Fitting a nanobody to a VRR-NUC domain-containing protein

A tryptophan in a loop is the bulkiest residue of this site, on a VRR-NUC domain-containing protein. It shares the surface with leucines, valines and phenylalanines, mixed with polar and charged side chains.

The target sequence: MRESVIEKKVTEYAKEQGWLSYKWSSPNSRGVPDRLYFKRCLVVVVEFKATNKKPSKLQKEIHKKLNEQGFLVHVIDSIETGKQLFTR

The starting nanobody: QVQLVESGGALVQPGGSLRLSCAASGFTGRILDMRWYRQAPGKEREWVAAIAVLGDDTTYEDSVKGRFTISRDDARNTVYLQMNSLKPEDTAVYYCAASTGAAAFSPRHEEGIDHWGQGTQVTVSS

The two are predicted to dock like this:
Amino acid sequence: MRESVIEKKVTEYAKEQGWLSYKWSSPNSRGVPDRLYFKRCLVVVVEFKATNKKPSKLQKEIHKKLNEQGFLVHVIDSIETGKQLFTR
Amino acid sequence: QVQLVESGGALVQPGGSLRLSCAASGFTGRILDMRWYRQAPGKEREWVAAIAVLGDDTTYEDSVKGRFTISRDDARNTVYLQMNSLKPEDTAVYYCAASTGAAAFSPRHEEGIDHWGQGTQVTVSS
């Protein structure tokens, strides 16, 4: 399944569960995760991938920088797992 | 019955090492996030380390960076905390926590944590 389909379905579900969401774009910095989700002082950072695909080396470098600042990045390659992330 | 069972806590000298384990059982959904917290006597519980199960991202509280390593074994639903160069200020009850959904993205917050273990005592004494 394509990344864009997974991202769309998961984001629709997250919004139904009360999450505010924006696609993350950083024109001068490649490899940032795809989307941010916000609800009641929580922030969820998601990197979407097509089924069974993994982050690129560049994306993993950015994930490491985010980890150094105390943030996890969730890598989501299925609609089911993505929806679970925003369930509850 | 969902359970998180910590083990490996002990009395050690400063500079010593310990490896904590947390075995998860009884979960019907996929675990997405596992964390270690600690609570020293008379203090509020604080976050130590976290791992996102998908993608293996890890993050650490500043005072333990470079000394502690969180890791996991997918086949056993077990998370580990390798603690090196232990200091007296690391003395605390260490708790394992798990979430099957979104937890507080800031690791210093407990919001969104579904399940907690009973804790294992780590004592670092000179």
């Amino acid at each position: 399944m394509r990344e864009s389909v997974i991202e769309k379905k998961v984001t629709e579900y997250a919004k139904e569960q009360g999450w505010l969401s924006y696609k993350w774009s950083s024109p001068n910095s490649r490899g940032v995760p795809d989307r941010l989700y916000f609800k009641r002082c929580l922030v969820v950072v998601v990197e979407f991938k097509a089924t069974n695909k993994k982050p690129s080396k560049l994306q993993k470098e950015i994930h490491k920088k985010l980890n150094e600042q105390g943030f996890l990045v969730h890598v989501i390659d299925s609609i089911e797992t993505g929806k679970q992330l925003f369930t509850r | 019955q969902v359970q998180l069972v910590e083990s490996g806590g002990a009395l050690v000298q400063p500079g010593g090492s310990l490896r904590l384990s947390c075995a998860a059982s009884g979960f019907t959904g996929r675990i997405l996030d596992m964390r270690w917290y600690r609570q020293a006597p008379g203090k509020e519980r604080e976050w130590v380390a976290a791992i996102a199960v998908l993608g293996d991202d890890t993050t650490y509280e500043d005072s333990v960076k470079g000394r502690f390593t969180i890791s996991r074994d997918d086949a056993r639903n077990t998370v580990y905390l390798q603690m090196n160069s232990l200091k007296p200020e690391d003395t605390a009850v260490y708790y394992c926590a798990a979430s099957t959904g979104a937890a507080a993205f800031s690791p210093r917050h407990e919001e969104g944590i579904d399940h907690w273990g009973q804790g294992t005592q780590v004592t670092v004494s000179s």

Whether an edit strengthens or weakens binding is a computed prediction, as is every structure here, and no experiment has checked either. Numbering runs sequentially along each chain, with no antibody scheme, which makes that tryptophan the target's Trp19. Each nanobody mutant is made from and compared with the best design so far, the incumbent.

1. A50S and D57H, both in CDR2, together underperform the starting design in silico. Neither nanobody can be placed reliably on the target, so there are no contacts to explain the result or separate the edits.

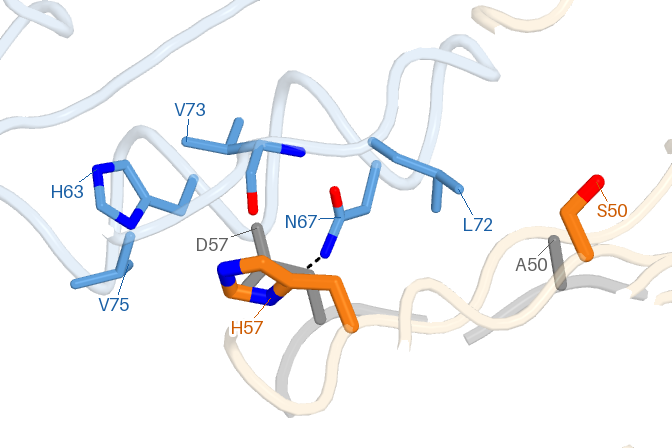
D57H and A50S near target His63, Asn67 and Leu72, with old side chains gray, new ones orange and target residues blue. Only one of the repeated predictions is pictured each time, with dashes for its possible hydrogen bonds; the text follows the consensus of the predictions, so the two can differ.

2. L32F in CDR1 increases predicted affinity and gives a new incumbent. Where the start has no dependable pose, this mutant settles with Phe32 against the target's helical Thr81, Gln84 and Leu85. The broad, nonpolar ring probably covers that patch better than leucine can.

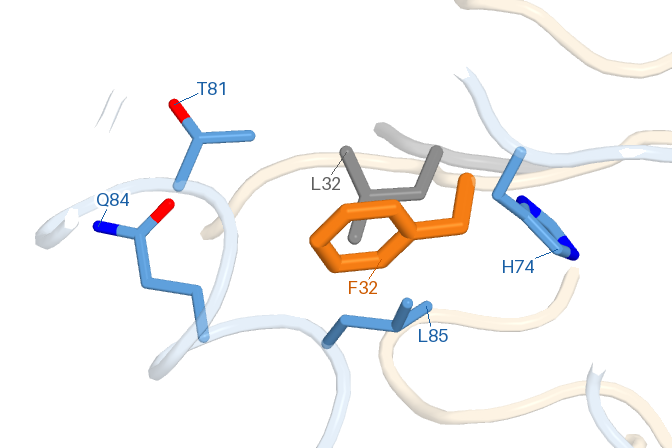
L32F beside target Thr81, Gln84 and Leu85.

3. A52I in CDR2 is predicted to be harmful. The binder's Ala52 rests on the target's Leu72, whereas the mutant has no clear placement. A branched side chain may need more room than this spot offers.

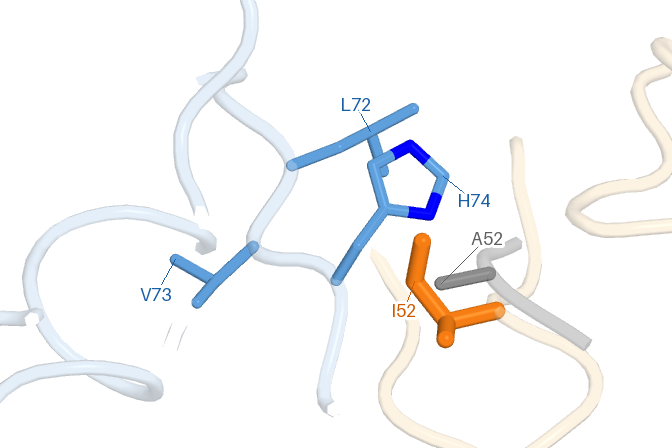
A52I with target Leu72, Val73 and His74.

4. G29S in CDR1 is predicted to be harmless, but brings no clear gain and is not kept. Neither residue stays in touch with the target. Elsewhere, the binder's Asp57 gains a hydrogen bond to the target's Val73 backbone, without evident benefit.

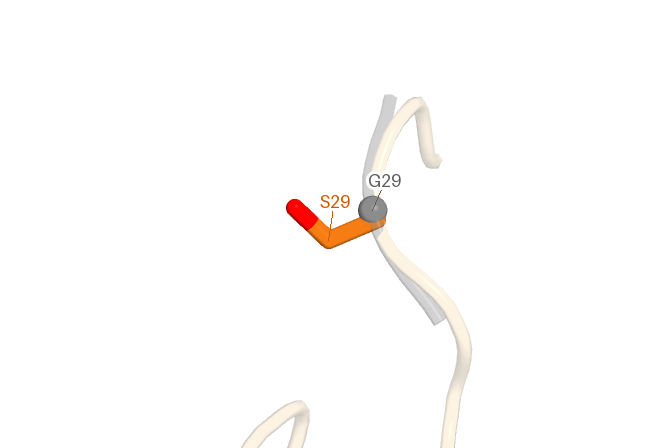
G29S, with no target residue close enough to draw.

5. With T59Y in CDR2 and G112W in CDR3, predicted affinity decreases. The binder's Thr59 hydrogen-bonds to the target's Asn67 backbone and lies against Asn67, Gly70 and Leu72, while the binder's Gly112 has no lasting contact. The mutant's pose is uncertain. Tyrosine may not fit threonine's niche, though either edit could be responsible.

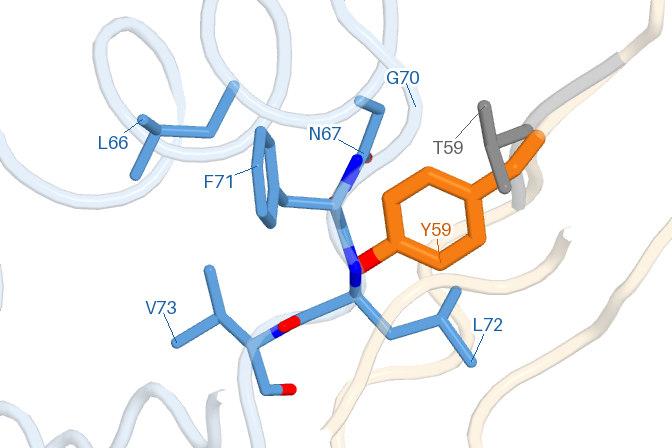
T59Y laid onto the earlier design's pose, near target Asn67, Gly70 and Leu72.

6. I113H in CDR3 underperforms in silico, and the complex is no longer well defined. The binder's Ile113 has no consistent partner on the target, so the contacts do not explain the loss.

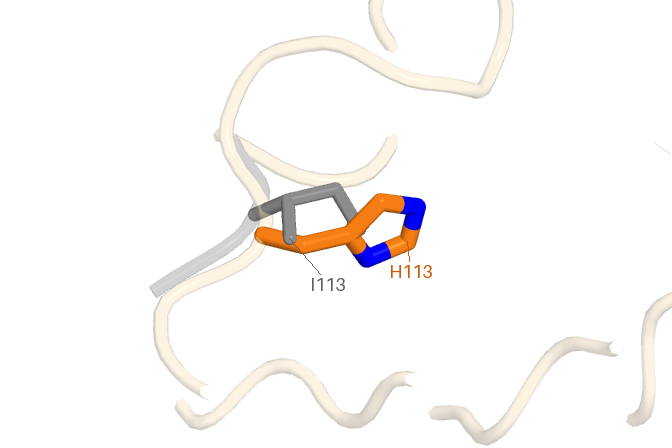
I113H, with no target residue near enough to show.

7. T59Q in CDR2 decreases predicted affinity and leaves the pose unresolved. Glutamine can hydrogen-bond too, but its polar group sits farther out. As with tyrosine, the side chain may be too long to reproduce threonine's fit against the target's Asn67.

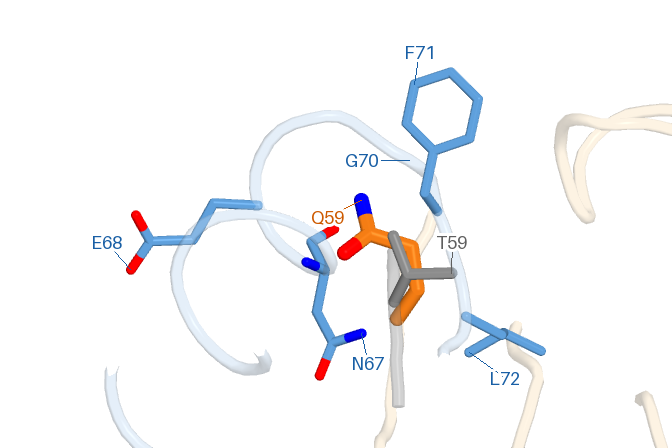
T59Q near target Asn67, Gly70 and Leu72.

8. F32Y adds a hydroxyl to the CDR1 ring and is predicted to be harmful. Packing against the target's Thr81, Gln84 and Leu85 gives way to an uncertain placement. A polar tip may be costly to bury there.

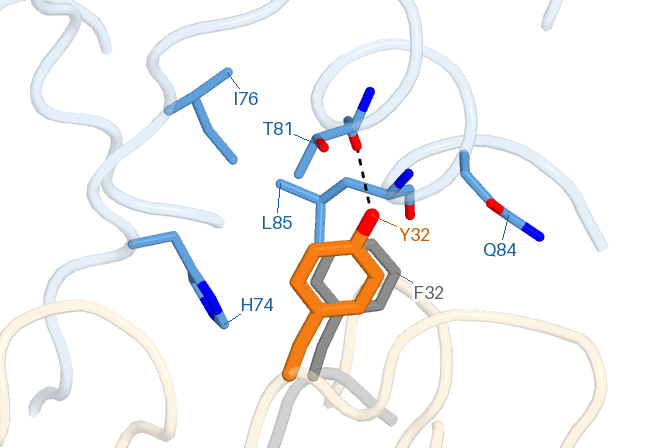
F32Y alongside target Thr81, Gln84 and Leu85.

9. The pair A50S in CDR2 and G101S in CDR3 underperforms in silico. The binder's Ala50 only grazes the target's Leu72, and its Gly101 brushes target Gln84, Leu85 and Thr87. With both serines, no convincing pose emerges. Both A50S mutants so far fare worse, but neither isolates that edit.

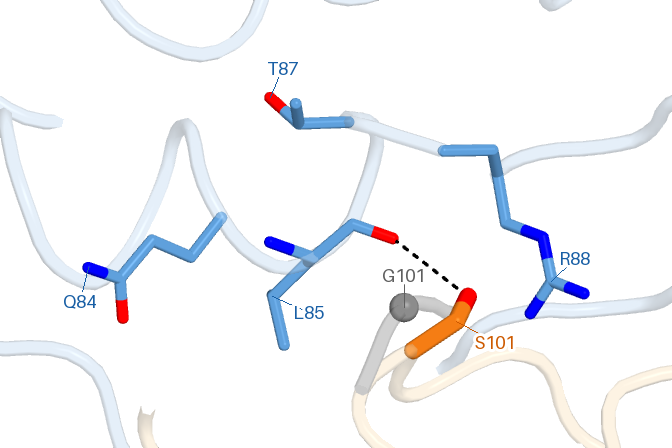
G101S near target Gln84, Leu85 and Thr87.

10. With F32W in CDR1, predicted affinity decreases. The mutant lacks a reliable pose, and the double ring may be too large for phenylalanine's place against target Thr81, Gln84 and Leu85. The incumbent still carries only L32F.

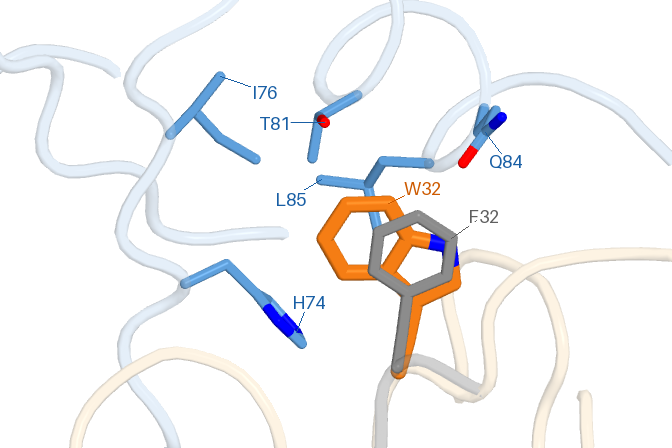
F32W with target Thr81, Gln84 and Leu85.

11. D57S in CDR2 and A102W in CDR3 together outperform the incumbent in silico, and both are kept. Asp57 hydrogen-bonds to the target's His63 and leans on its Asn67. Ser57 instead bonds to target Asn67 and the Val73 backbone, and touches Leu72. Trp102 keeps alanine's backbone hydrogen bond with the target's Leu85, but trades packing on target Trp19 and Val44 for Leu42, Phe86 and Arg88, whose carbon-rich side chains suit a large ring. The binder's Leu54 and Ala103 backbones also gain hydrogen bonds, to target Val75 and His74 respectively. Neither edit can be credited alone.

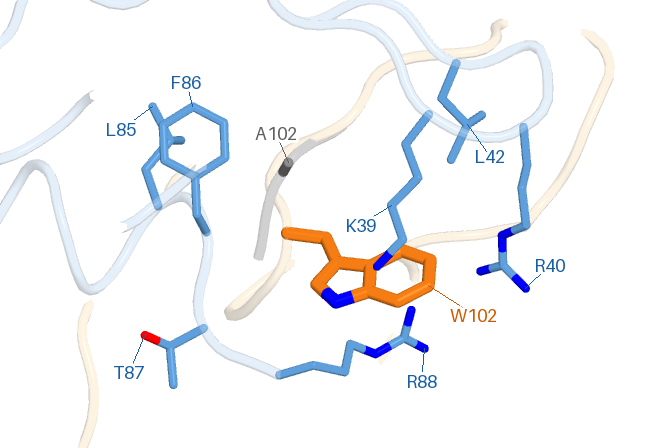
A102W among target Leu42, Leu85, Phe86 and Arg88.

12. F105A in CDR3 is predicted to be helpful, and the mutant becomes the incumbent. Phe105 lies on the target's Gly70 and Leu72. Ala105 forms backbone-to-backbone hydrogen bonds with target Val43 and Leu72 and nestles against Val45 and Phe71. Removing the ring probably lets the main chains approach closely enough to pair. The binder's Trp102 and Ser106 also reach target Lys39 and Phe71 respectively, although its Ala52 loses packing on target Leu72 and its Asp114 loses a salt bridge to target Arg88.

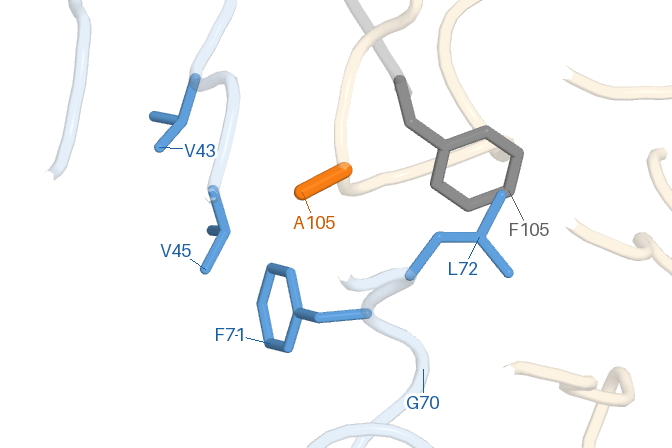
F105A beside target Val43, Val45, Phe71 and Leu72.

13. A52I in CDR2, tried on this incumbent, sharply decreases predicted affinity. Alanine now just skims the target's Leu72, Val73 and His74, while isoleucine presses on Leu72 and His74. Among the accompanying losses are binder Asp56's salt bridge to target Lys60 and binder Thr59's hydrogen bond to target Asn67. The extra bulk seems to displace its neighbours, in keeping with the earlier A52I result.

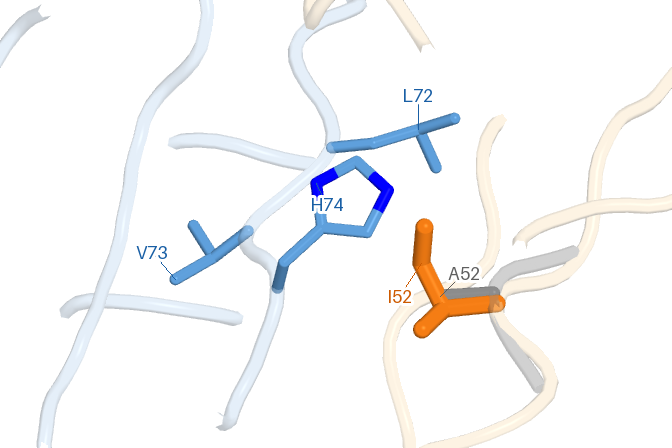
A52I next to target Leu72, Val73 and His74.

14. L54S in CDR2 is predicted to be very harmful. Leu54 pairs backbone to backbone with the target's Val75. Serine still hydrogen-bonds to that backbone, but the main-chain pairing goes, as do the bonds from binder Thr59 to target Asn67 and from binder Ala103 to target His74. Leucine may help hold the loop in a shape that supports all three.

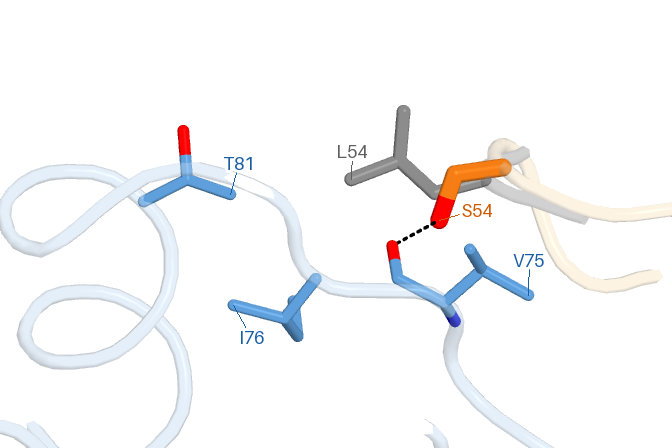
L54S near target Val75, Ile76 and Thr81.

15. D33I in CDR1 leaves predicted affinity about the same, and the incumbent stays. Isoleucine keeps aspartate's contact with the target's Leu72 and adds His74. Among other shifts, the binder's Thr58 replaces Thr59 in bonding to target Asn67, and the salt bridge to target Lys60 disappears. Gains and losses appear to cancel.

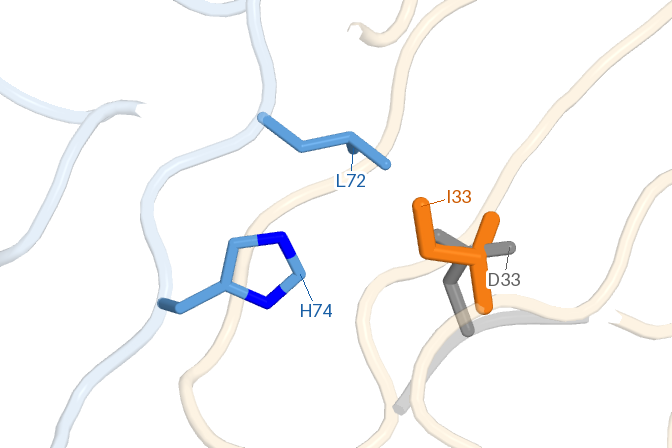
D33I with target Leu72 and His74.

16. D33S in CDR1 with S106H in CDR3 underperforms in silico. Ser33 has less contact than aspartate with the target's Leu72, and His106 meets target Gly70 where serine meets Phe71. The salt bridge to target Arg88 returns, but binder Thr59 and Ala103 lose their hydrogen bonds. Each edit's share is unknown.

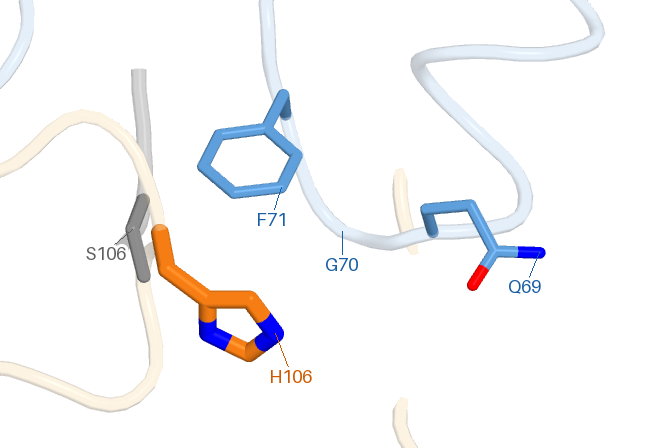
S106H near target Gln69, Gly70 and Phe71.

17. With F32Y in CDR1, now on the current incumbent, predicted affinity decreases steeply. Tyrosine still lies against the target's Gln84 and Leu85, and adds hydrogen bonds to Gln84 and the Thr81 backbone. However, the ring's packing on Thr81 is lost, along with binder Asp56's salt bridge, binder Ala103's bond to target His74 and binder Ala104's contact with target Leu42. Accommodating the hydroxyl may shift the wider interface, costing more than the new bonds repay.

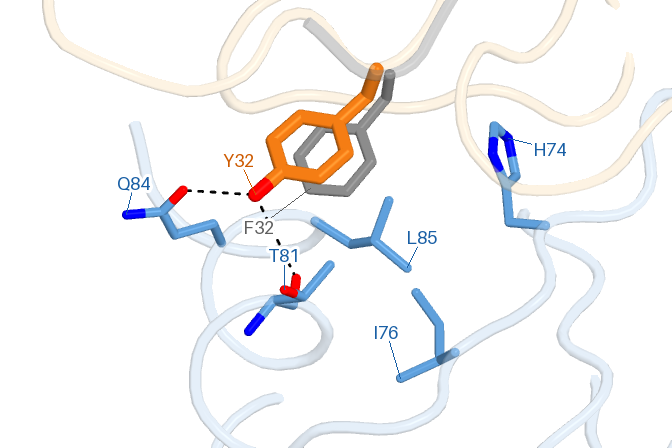
F32Y among target His74, Thr81, Gln84 and Leu85.

The best design is mutant 12, carrying L32F, D57S, A102W and F105A. It far outperforms the start in silico, although its modelled interface is only moderately confident.

Its sequence: QVQLVESGGALVQPGGSLRLSCAASGFTGRIFDMRWYRQAPGKEREWVAAIAVLGDSTTYEDSVKGRFTISRDDARNTVYLQMNSLKPEDTAVYYCAASTGWAAASPRHEEGIDHWGQGTQVTVSS

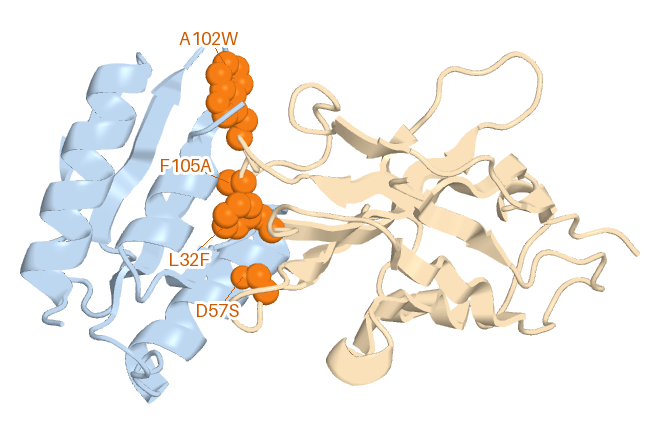
The whole final complex, with the target pale blue, the binder pale orange and side chains that differ from the start as orange spheres.

The predictions favor a binder with two aromatic anchors. Position 32 wants phenylalanine against the target's Thr81, Gln84 and Leu85, in preference to leucine, tyrosine or tryptophan. The binder's Trp102 sits among target Trp19, Lys39, Leu42, Phe86 and Arg88 in the final model, although its benefit is seen only together with the small, polar Ser57.

Around those anchors, the predictions favor close backbone contact. Alanine at binder position 105 appears to allow pairing with target Val43 and Leu72, and alanine also suits position 52. The binder's Leu54 is worth keeping opposite target Val75, as is its short, hydrogen-bonding Thr59 opposite target Asn67. Position 33 accepts aspartate or isoleucine.

The things to avoid are bulk at binder positions 52 and 105, long side chains at 59, serine at 54 and histidine at 113. In these models, a new local contact is no guarantee of improvement, especially when it comes at the expense of polar links to the target's Lys60, Asn67 or His74.